# Mutational analysis of a minibinder against an AraC family regulator

The target was an AraC family transcriptional regulator from Lachnospiraceae.

Target sequence: MSAYHGKIELVELPERPILLSSPIKGIYDEEDFATATEFSLHLKKIFGLYDNLGSRISLQNLYEENYQRYDSFFAYGKDPSAPYDAILPAGTYLRAFSFGNWDKLEDIYKSILRYADTHRLTLSGYAYEEGLNEMSIQGGDDYITMITIKILESQNKKSPRAGVI

Starting minibinder: MDEREELKEIFREVAFEMMRRMRAHGRRPNRERAERAVEAVERGEITLEEAVEEFKEALREPEGR

Predicted starting complex, target first:
Amino acid sequence: MSAYHGKIELVELPERPILLSSPIKGIYDEEDFATATEFSLHLKKIFGLYDNLGSRISLQNLYEENYQRYDSFFAYGKDPSAPYDAILPAGTYLRAFSFGNWDKLEDIYKSILRYADTHRLTLSGYAYEEGLNEMSIQGGDDYITMITIKILESQNKKSPRAGVI
Amino acid sequence: MDEREELKEIFREVAFEMMRRMRAHGRRPNRERAERAVEAVERGEITLEEAVEEFKEALREPEGR
């Protein structure tokens, strides 16, 4: 079994500028395919060759169990002089990996939210998903998704569990 | 670089990324049909427009039951 299967870790990541596609429906239908294609053409025009698109999903969608309602595609900026749409701040991120032959992504997200609650971590913004699809993604179901979510610095005086007093 | 070859490269990358994401959610689009469309356009056996249409059908048609 892979050492990363089901593992949730805290990592320090640098500041990272990103570009965003137009909003998508997030269900990966024909319209989302068209948006992904337009975004990839845009990235190629700005940066030349480009590898993979990411997707991002809001924490609101995750809390509402809308696990397949992504908000947009994203890509990392490769040239500091080019425009960017947002900046992923430097700091502590929750990082997890989903293995397609062992996990559903939904189950990984449930584990992430449970982990954050148990460890009293405040997640913020979006979950950013990237495929680790090297040329070795062969044999179907061994696709690997890396998930990162920014953790806010501690809020010692305030409980994040509204609705339970 | 030839604009037509660049468009084929973008098609390949987007098609495979979409397939990976759908599979990560337990969905089972027709992977073999999508792979054949990518390979066929790379070999010049079909046009890019035809490959795009084949890929769209792969999204609608699940792997065999």
């Amino acid at each position: 079994m892979s050492a990363y299967h089901g593992k949730i870790e805290l990592v320090e990541l640098p500041e990272r500028p990103i570009l965003l596609s137009s909003p998508i429906k997030g269900i990966y239908d024909e319209e989302d395919f068209a948006t992904a294609t337009e975004f990839s053409l845009h990235l190629k025009k700005i940066f030349g060759l480009y590898d993979n698109l990411g997707s991002r999903i809001s924490l609101q969608n995750l809390y509402e169990e809308n696990y397949q309602r992504y908000d947009s595609f994203f890509a990392y900026g490769k040239d500091p002089s080019a425009p960017y749409d947002a900046i992923l701040p430097a700091g502590t991120y929750l990082r997890a990996f989903s293995f397609g032959n062992w996990d559903k992504l939904e189950d990984i997200y449930k584990s992430i939210l449970r982990y954050a609650d148990t460890h009293r971590l405040t997640l913020s913004g979006y979950a950013y998903e990237e495929g680790l699809n090297e040329m070795s993604i062969q044999g179907g179901d061994d696709y690997i998704t890396m998930i990162t979510i920014k953790i806010l610095e501690s809020q010692n005086k305030k409980s994040p569990r509204a609705g339970v007093i | 670089m030839d604009e037509r070859e660049e468009l084929k490269e973008i098609f390949r990358e987007v098609a495979f990324e979409m397939m990976r994401r759908m599979r990560a959610h337990g969905r089972r689009p027709n992977r073999e049909r999508a792979e054949r469309a990518v390979e066929a356009v790379e070999r010049g056996e079909i046009t890019l427009e035809e490959a795009v249409e084949e890929f769209k059908e792969a999204l609608r048609e699940p792997e065999g039951r």

All structures and effects on binding described here were computed by a predictive model, not measured experimentally.

## 1. E6L, E17V and K56R

This mutant ranked worse than the starting design, which remained the parent. In the binder's first helix, L6 still lay against target K44, and V17 packed on target L53, which E17 had only grazed. In the third helix, R56 turned a packing contact with target E30 into a salt bridge. These apparently favorable contacts did not explain the decline.

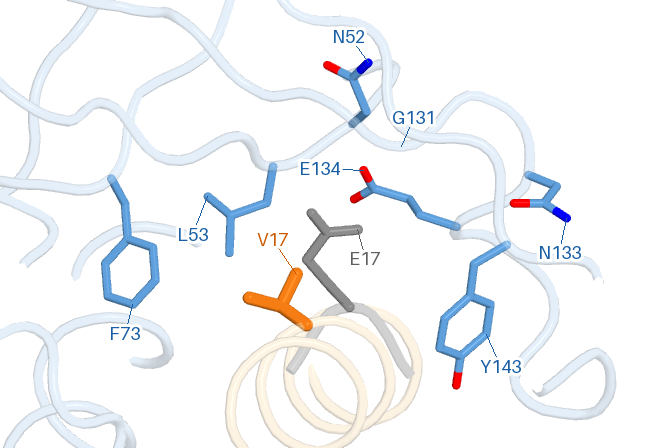
E17V near target L53, F73 and Y143, with the old side chain gray, the new one orange and target residues blue. Throughout, dashed lines are the polar contacts of just the one model drawn; a bond that most other predictions lack is treated as absent in the text.

## 2. E6Q and R20W

Together, these mutations left the ranking essentially unchanged and were not kept. Q6 rested on target K44 as glutamate had, while W20 took over the arginine's packing on target Y143. In this pose, neither charge appeared essential.

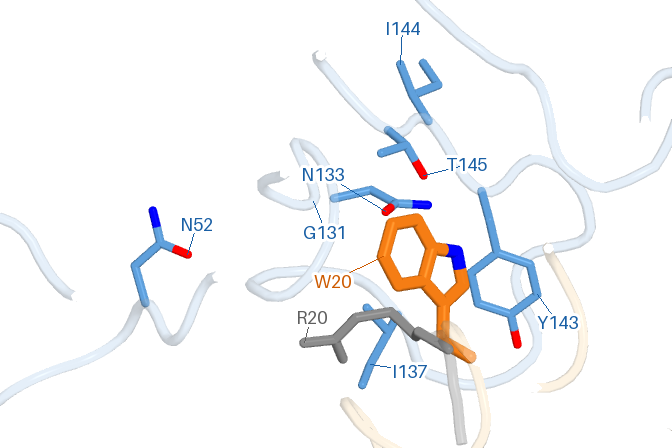
R20W beside target N133, Y143 and T145.

## 3. E17I, R21M and R60K

The predicted effect was strongly negative, and the model could not place the binder with confidence. In the parent, R21 had hydrogen-bonded to target S55 and the L53 backbone and paired with target E129, while R60 had paired with target E30. The loss could not be assigned to any one mutation.

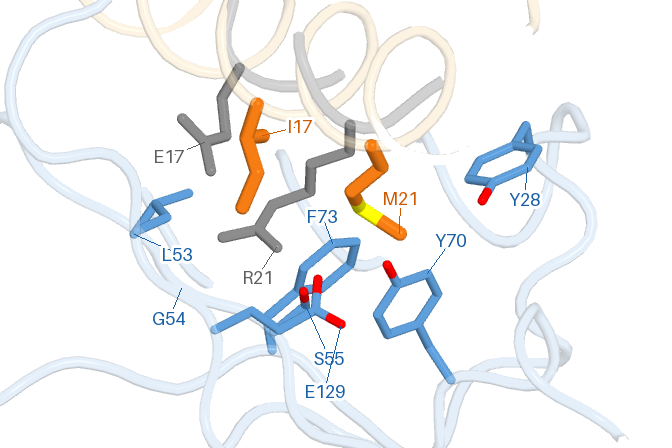
R21M and E17I near target Y28, L53, S55 and E129.

## 4. R21L

R21L ranked better and became the parent. Leucine gave up the arginine's hydrogen bonds and salt bridge, but still packed on target Y28 and S55 and also reached Y70. The binder shifted, bringing its F16 onto target G131 and N133, and its R20 now paired with target E129. A compact hydrophobic side chain probably suited the site between the tyrosines, although the new pose may have contributed.

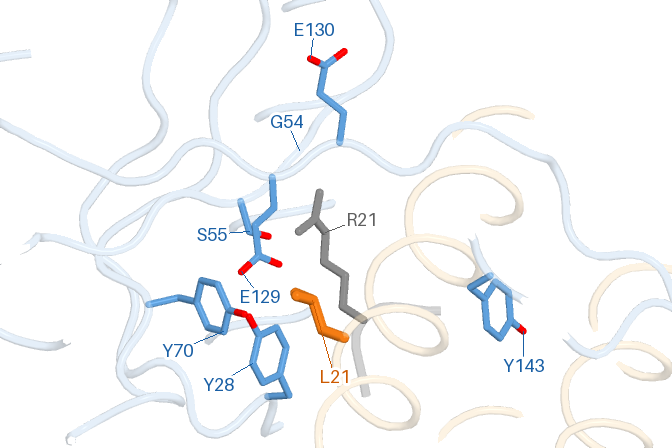
R21L among target Y28, S55, Y70 and E129.

## 5. E6W, V14E and R20K

This combination ranked far worse, and no reliable complex emerged. Binder V14 had sat on target F33 and A36, where a carboxylate would plausibly be costly to bury. Lysine might also have failed to reproduce the bonds from R20 to target E129 and T145. Neither effect could be separated from the added bulk of W6.

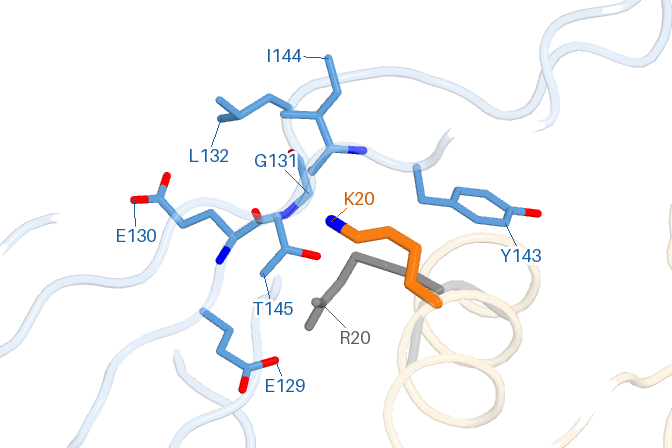
R20K near target E129, Y143 and T145, with the mutant laid onto the parent's pose.

## 6. E9R, F11L and E39K

These mutations had a large negative predicted effect. Binder E9 had formed a salt bridge with target K44, whereas R9 brought a like charge close to it. L11 kept the contact with target F33 but offered a smaller, nonaromatic surface, and position 39 stayed clear of the target. Repulsion and poorer packing were both possible causes.

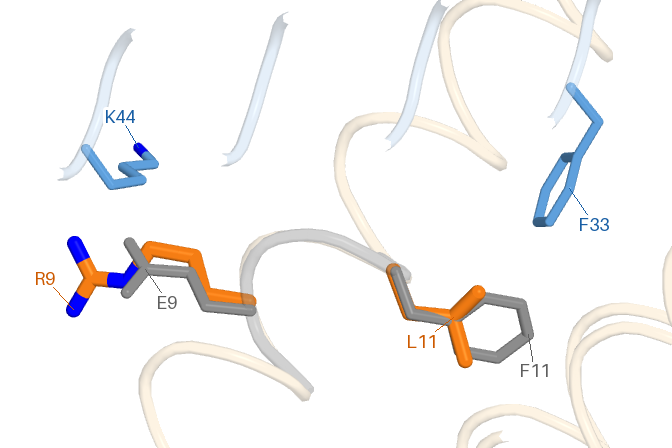
E9R and F11L with target K44 and F33.

## 7. M19R

On its own, M19R ranked far worse, leaving the binding pose uncertain. The methionine, in the first helix, had packed on target M135 and Y143. This largely nonpolar surface probably accommodated a charged guanidinium group poorly.

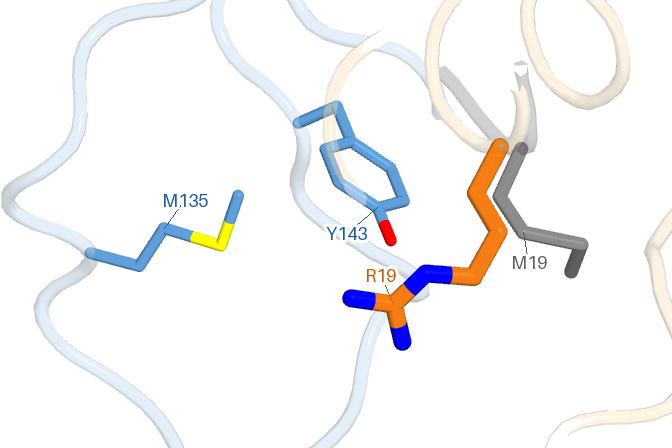
M19R beside target M135 and Y143.

## 8. E6K

The predicted effect of this charge reversal was neutral, and the parent was retained. K6 only brushed target K44, on which glutamate had packed, and binder M19 and E35 lost contact with target M135. The charge at position 6 seemed to matter little.

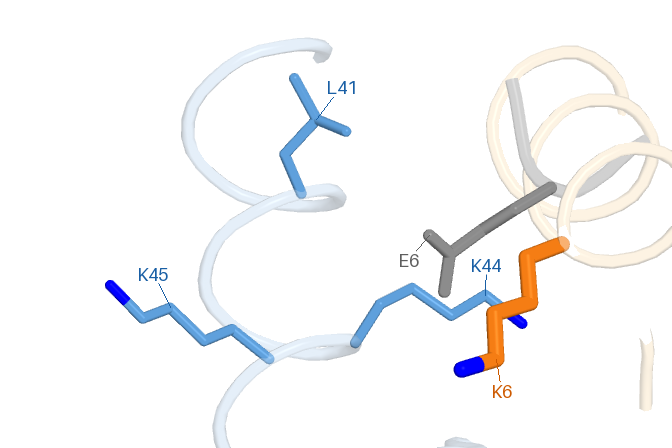
E6K near target L41, K44 and K45.

## 9. I10V, R31N and E39S

The mutant ranked better, and all three mutations were carried forward. The smaller V10 lost target T37 but kept S40, L41 and K44. In the second helix, R31 had only skimmed the target, and neither N31 nor S39 made a lasting contact. Binder M18 gained packing on target D32, and R27 a hydrogen bond to the target I27 backbone. The helix may have seated more comfortably, but no single mutation could be credited.

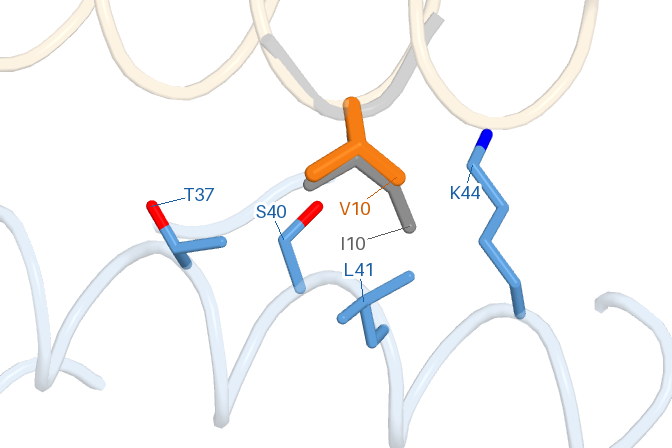
I10V against target T37, S40, L41 and K44.

## 10. E9L and A24G

The predicted effect was positive, making this mutant the parent. L9 surrendered the salt bridge to target K44 and scarcely reached it. G24, near the end of the first helix, lost the alanine's packing on target L105 but preserved the backbone hydrogen bond to it, while binder R23 gained contact with target G100. Removing the methyl group may have allowed a closer approach, although it was never tested alone.

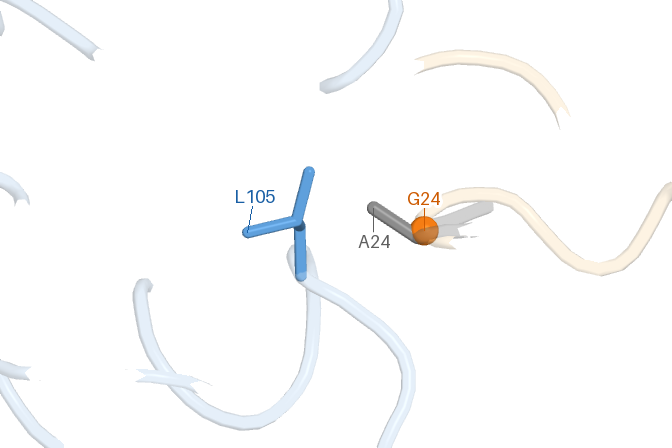
A24G beside target L105.

## 11. R20W

Tested alone, R20W ranked far worse than the parent. Tryptophan packed on target G131, N133, Y143 and I144 and kept a hydrogen bond to T145, but lost the salt bridge to E129. The pose shifted, and binder E17 lost its bond to the target S55 backbone. Mutant 2 had tolerated tryptophan before R20 acquired its E129 partner, suggesting that arginine became important in the later pose.

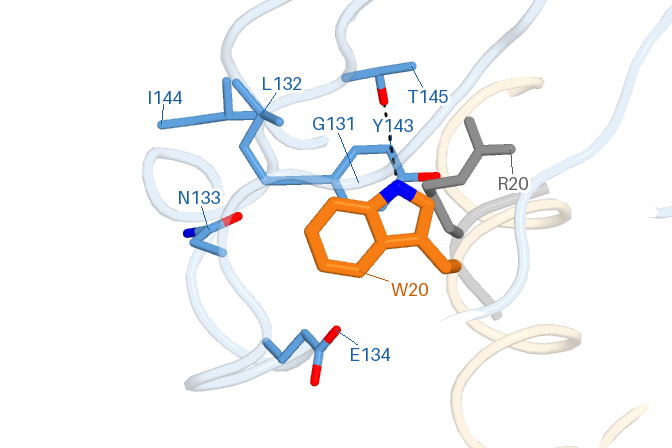
R20W among target G131, N133, Y143 and T145.

## 12. E17R and F55L

This pair ranked far worse and gave no dependable pose. In the parent, binder E17 packed on target L53, G54 and F73 and hydrogen-bonded to target S55, including its backbone. The longer, positive arginine was unlikely to reproduce that arrangement, though shrinking binder F55 against target F33 may also have contributed.

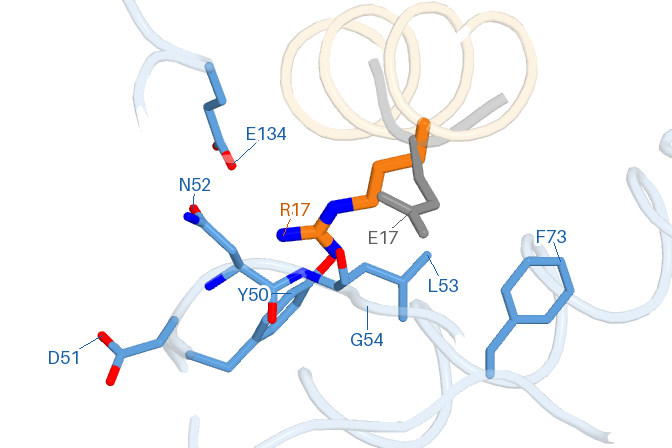
E17R near target L53, G54 and F73, with the mutant superimposed on the parent's pose.

## 13. E6L, M19L and M22V

A strongly negative effect was predicted for this mutant. L6 extended its packing from target K44 to L41 and K45, and V22 settled on target Y28. L19, however, held target I137 without reaching Y143, and binder F16 lost target N133. Added contact elsewhere possibly failed to offset loosening around these target loops.

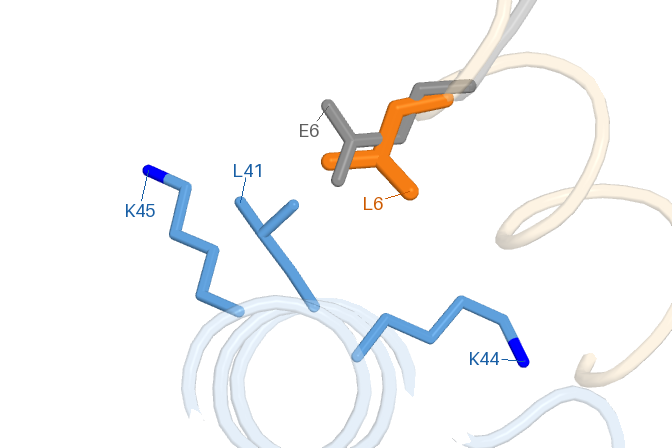
E6L against target L41, K44 and K45.

## 14. E35L

The E35L mutant ranked far worse. From the second helix, glutamate had packed on and hydrogen-bonded to target Y143, whereas leucine made only glancing contact with target I137. Binder M19 also lost Y143, so the polar bond may have helped organize the neighboring packing.

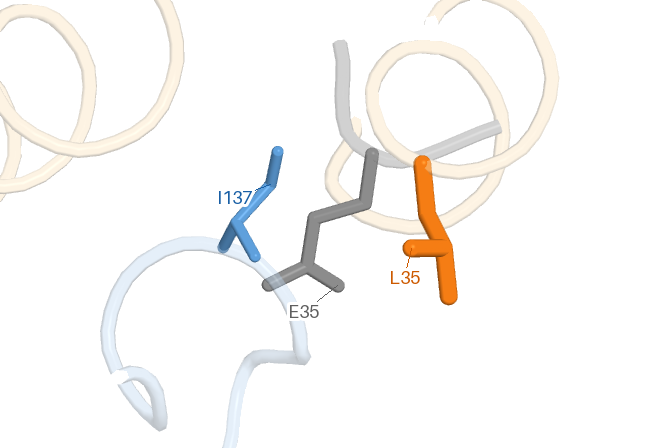
E35L near target I137, with the parent laid onto the mutant's pose.

## 15. E17F

For E17F, the predicted effect was large and negative. Phenylalanine retained the packing on target L53, G54 and F73 but could not hydrogen-bond to target S55, and binder R20 lost its bond to target T145. Despite its hydrophobic neighbors, this position appeared to need a hydrogen-bond acceptor in the current pose.

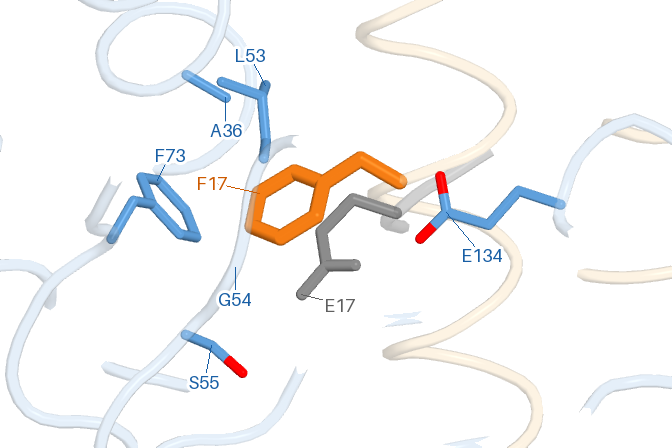
E17F among target L53, G54, S55 and F73.

## 16. F16A

Truncating F16 to alanine ranked far worse. The ring had spanned target G131, N133, E134, I137 and Y143, whereas the methyl group hardly reached I137. Binder M19 again lost target Y143. The aromatic side chain probably anchored the first helix to this patch.

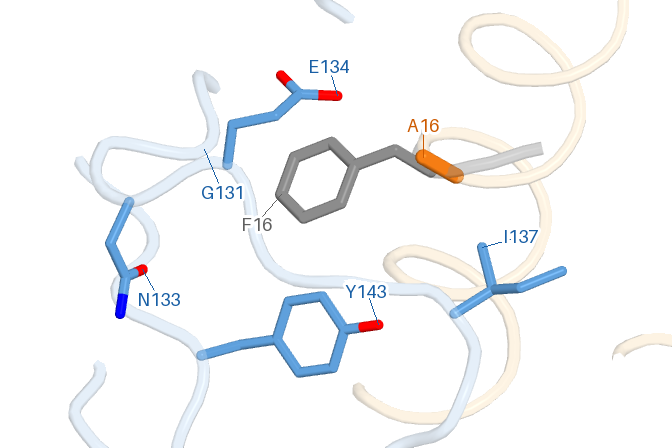
F16A facing target G131, N133, E134, I137 and Y143.

## 17. A15S, E17F and N31R

Combined, these mutations ranked far worse. F17 again lacked the hydrogen bonds to target S55, while S15 and R31 only grazed target F33 and I137, respectively. E17F had been damaging alone and could have accounted for the result.

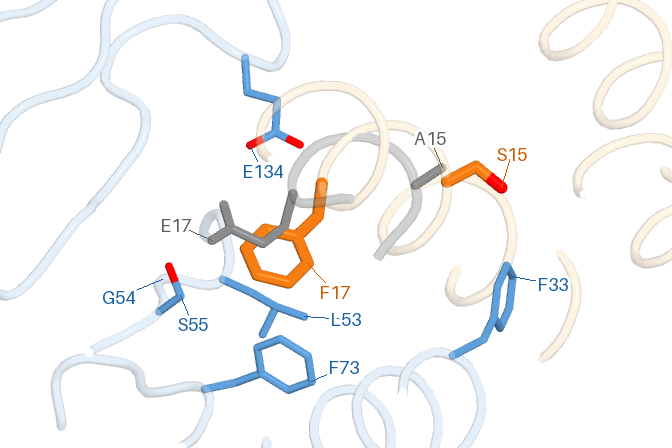
E17F and A15S near target F33, L53, S55 and F73.

## 18. A15S

By itself, A15S also had a strongly negative predicted effect. Alanine had made no sustained target contact, and serine merely brushed target F33. Yet the pose shifted, with binder F16 losing target N133 and I137, and M19 losing target Y143. Local contacts did not explain this, although serine's polarity and lower helix propensity may have disturbed the binder's fold.

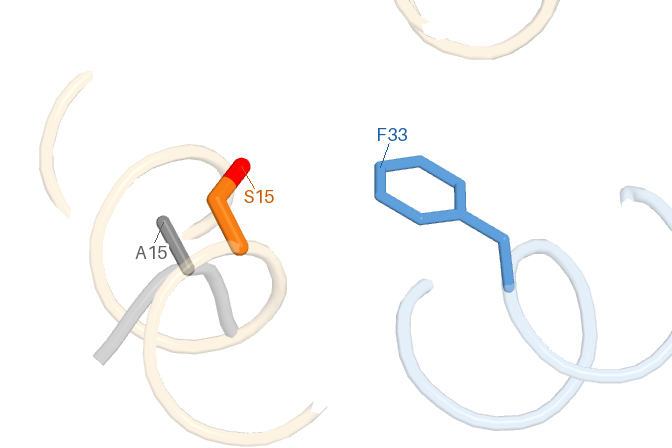
A15S near target F33.

## The resulting design

Mutant 10 was the best overall, ranking far better than the start with a confidently predicted interface. It carried E9L, I10V, R21L, A24G, R31N and E39S.

Final minibinder: MDEREELKLVFREVAFEMMRLMRGHGRRPNNERAERAVSAVERGEITLEEAVEEFKEALREPEGR

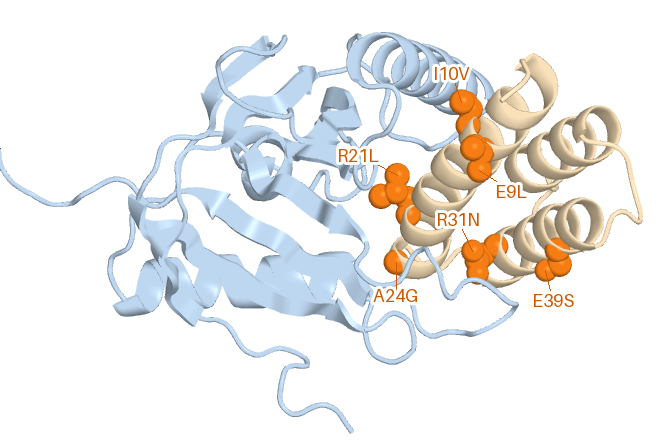
The final complex, with the target pale blue, the binder pale orange and side chains differing from the start as orange spheres.

The predictions favored a binder whose first helix combined hydrophobic packing with well-placed polar groups. The clearest preferences were for aromatic F16 over the target's G131–Y143 patch, uncharged M19 on target I137 and Y143, and leucine at 21 against target Y28 and Y70. Among polar residues, they favored E17 bonding to target S55, R20 to target E129 and T145, and E35 to target Y143. Binder F11, V14, M18 and F55 covered target F33, and G24 formed a backbone bond to target L105, although these positions were not tested individually.

Position 6 tolerated charge reversal, and the salt bridge from position 9 appeared dispensable. In the final pose, the predictions argued against trading the bonds at 17, 20 or 35 for hydrophobic bulk, shrinking F16, placing arginine at 19, or introducing serine at 15.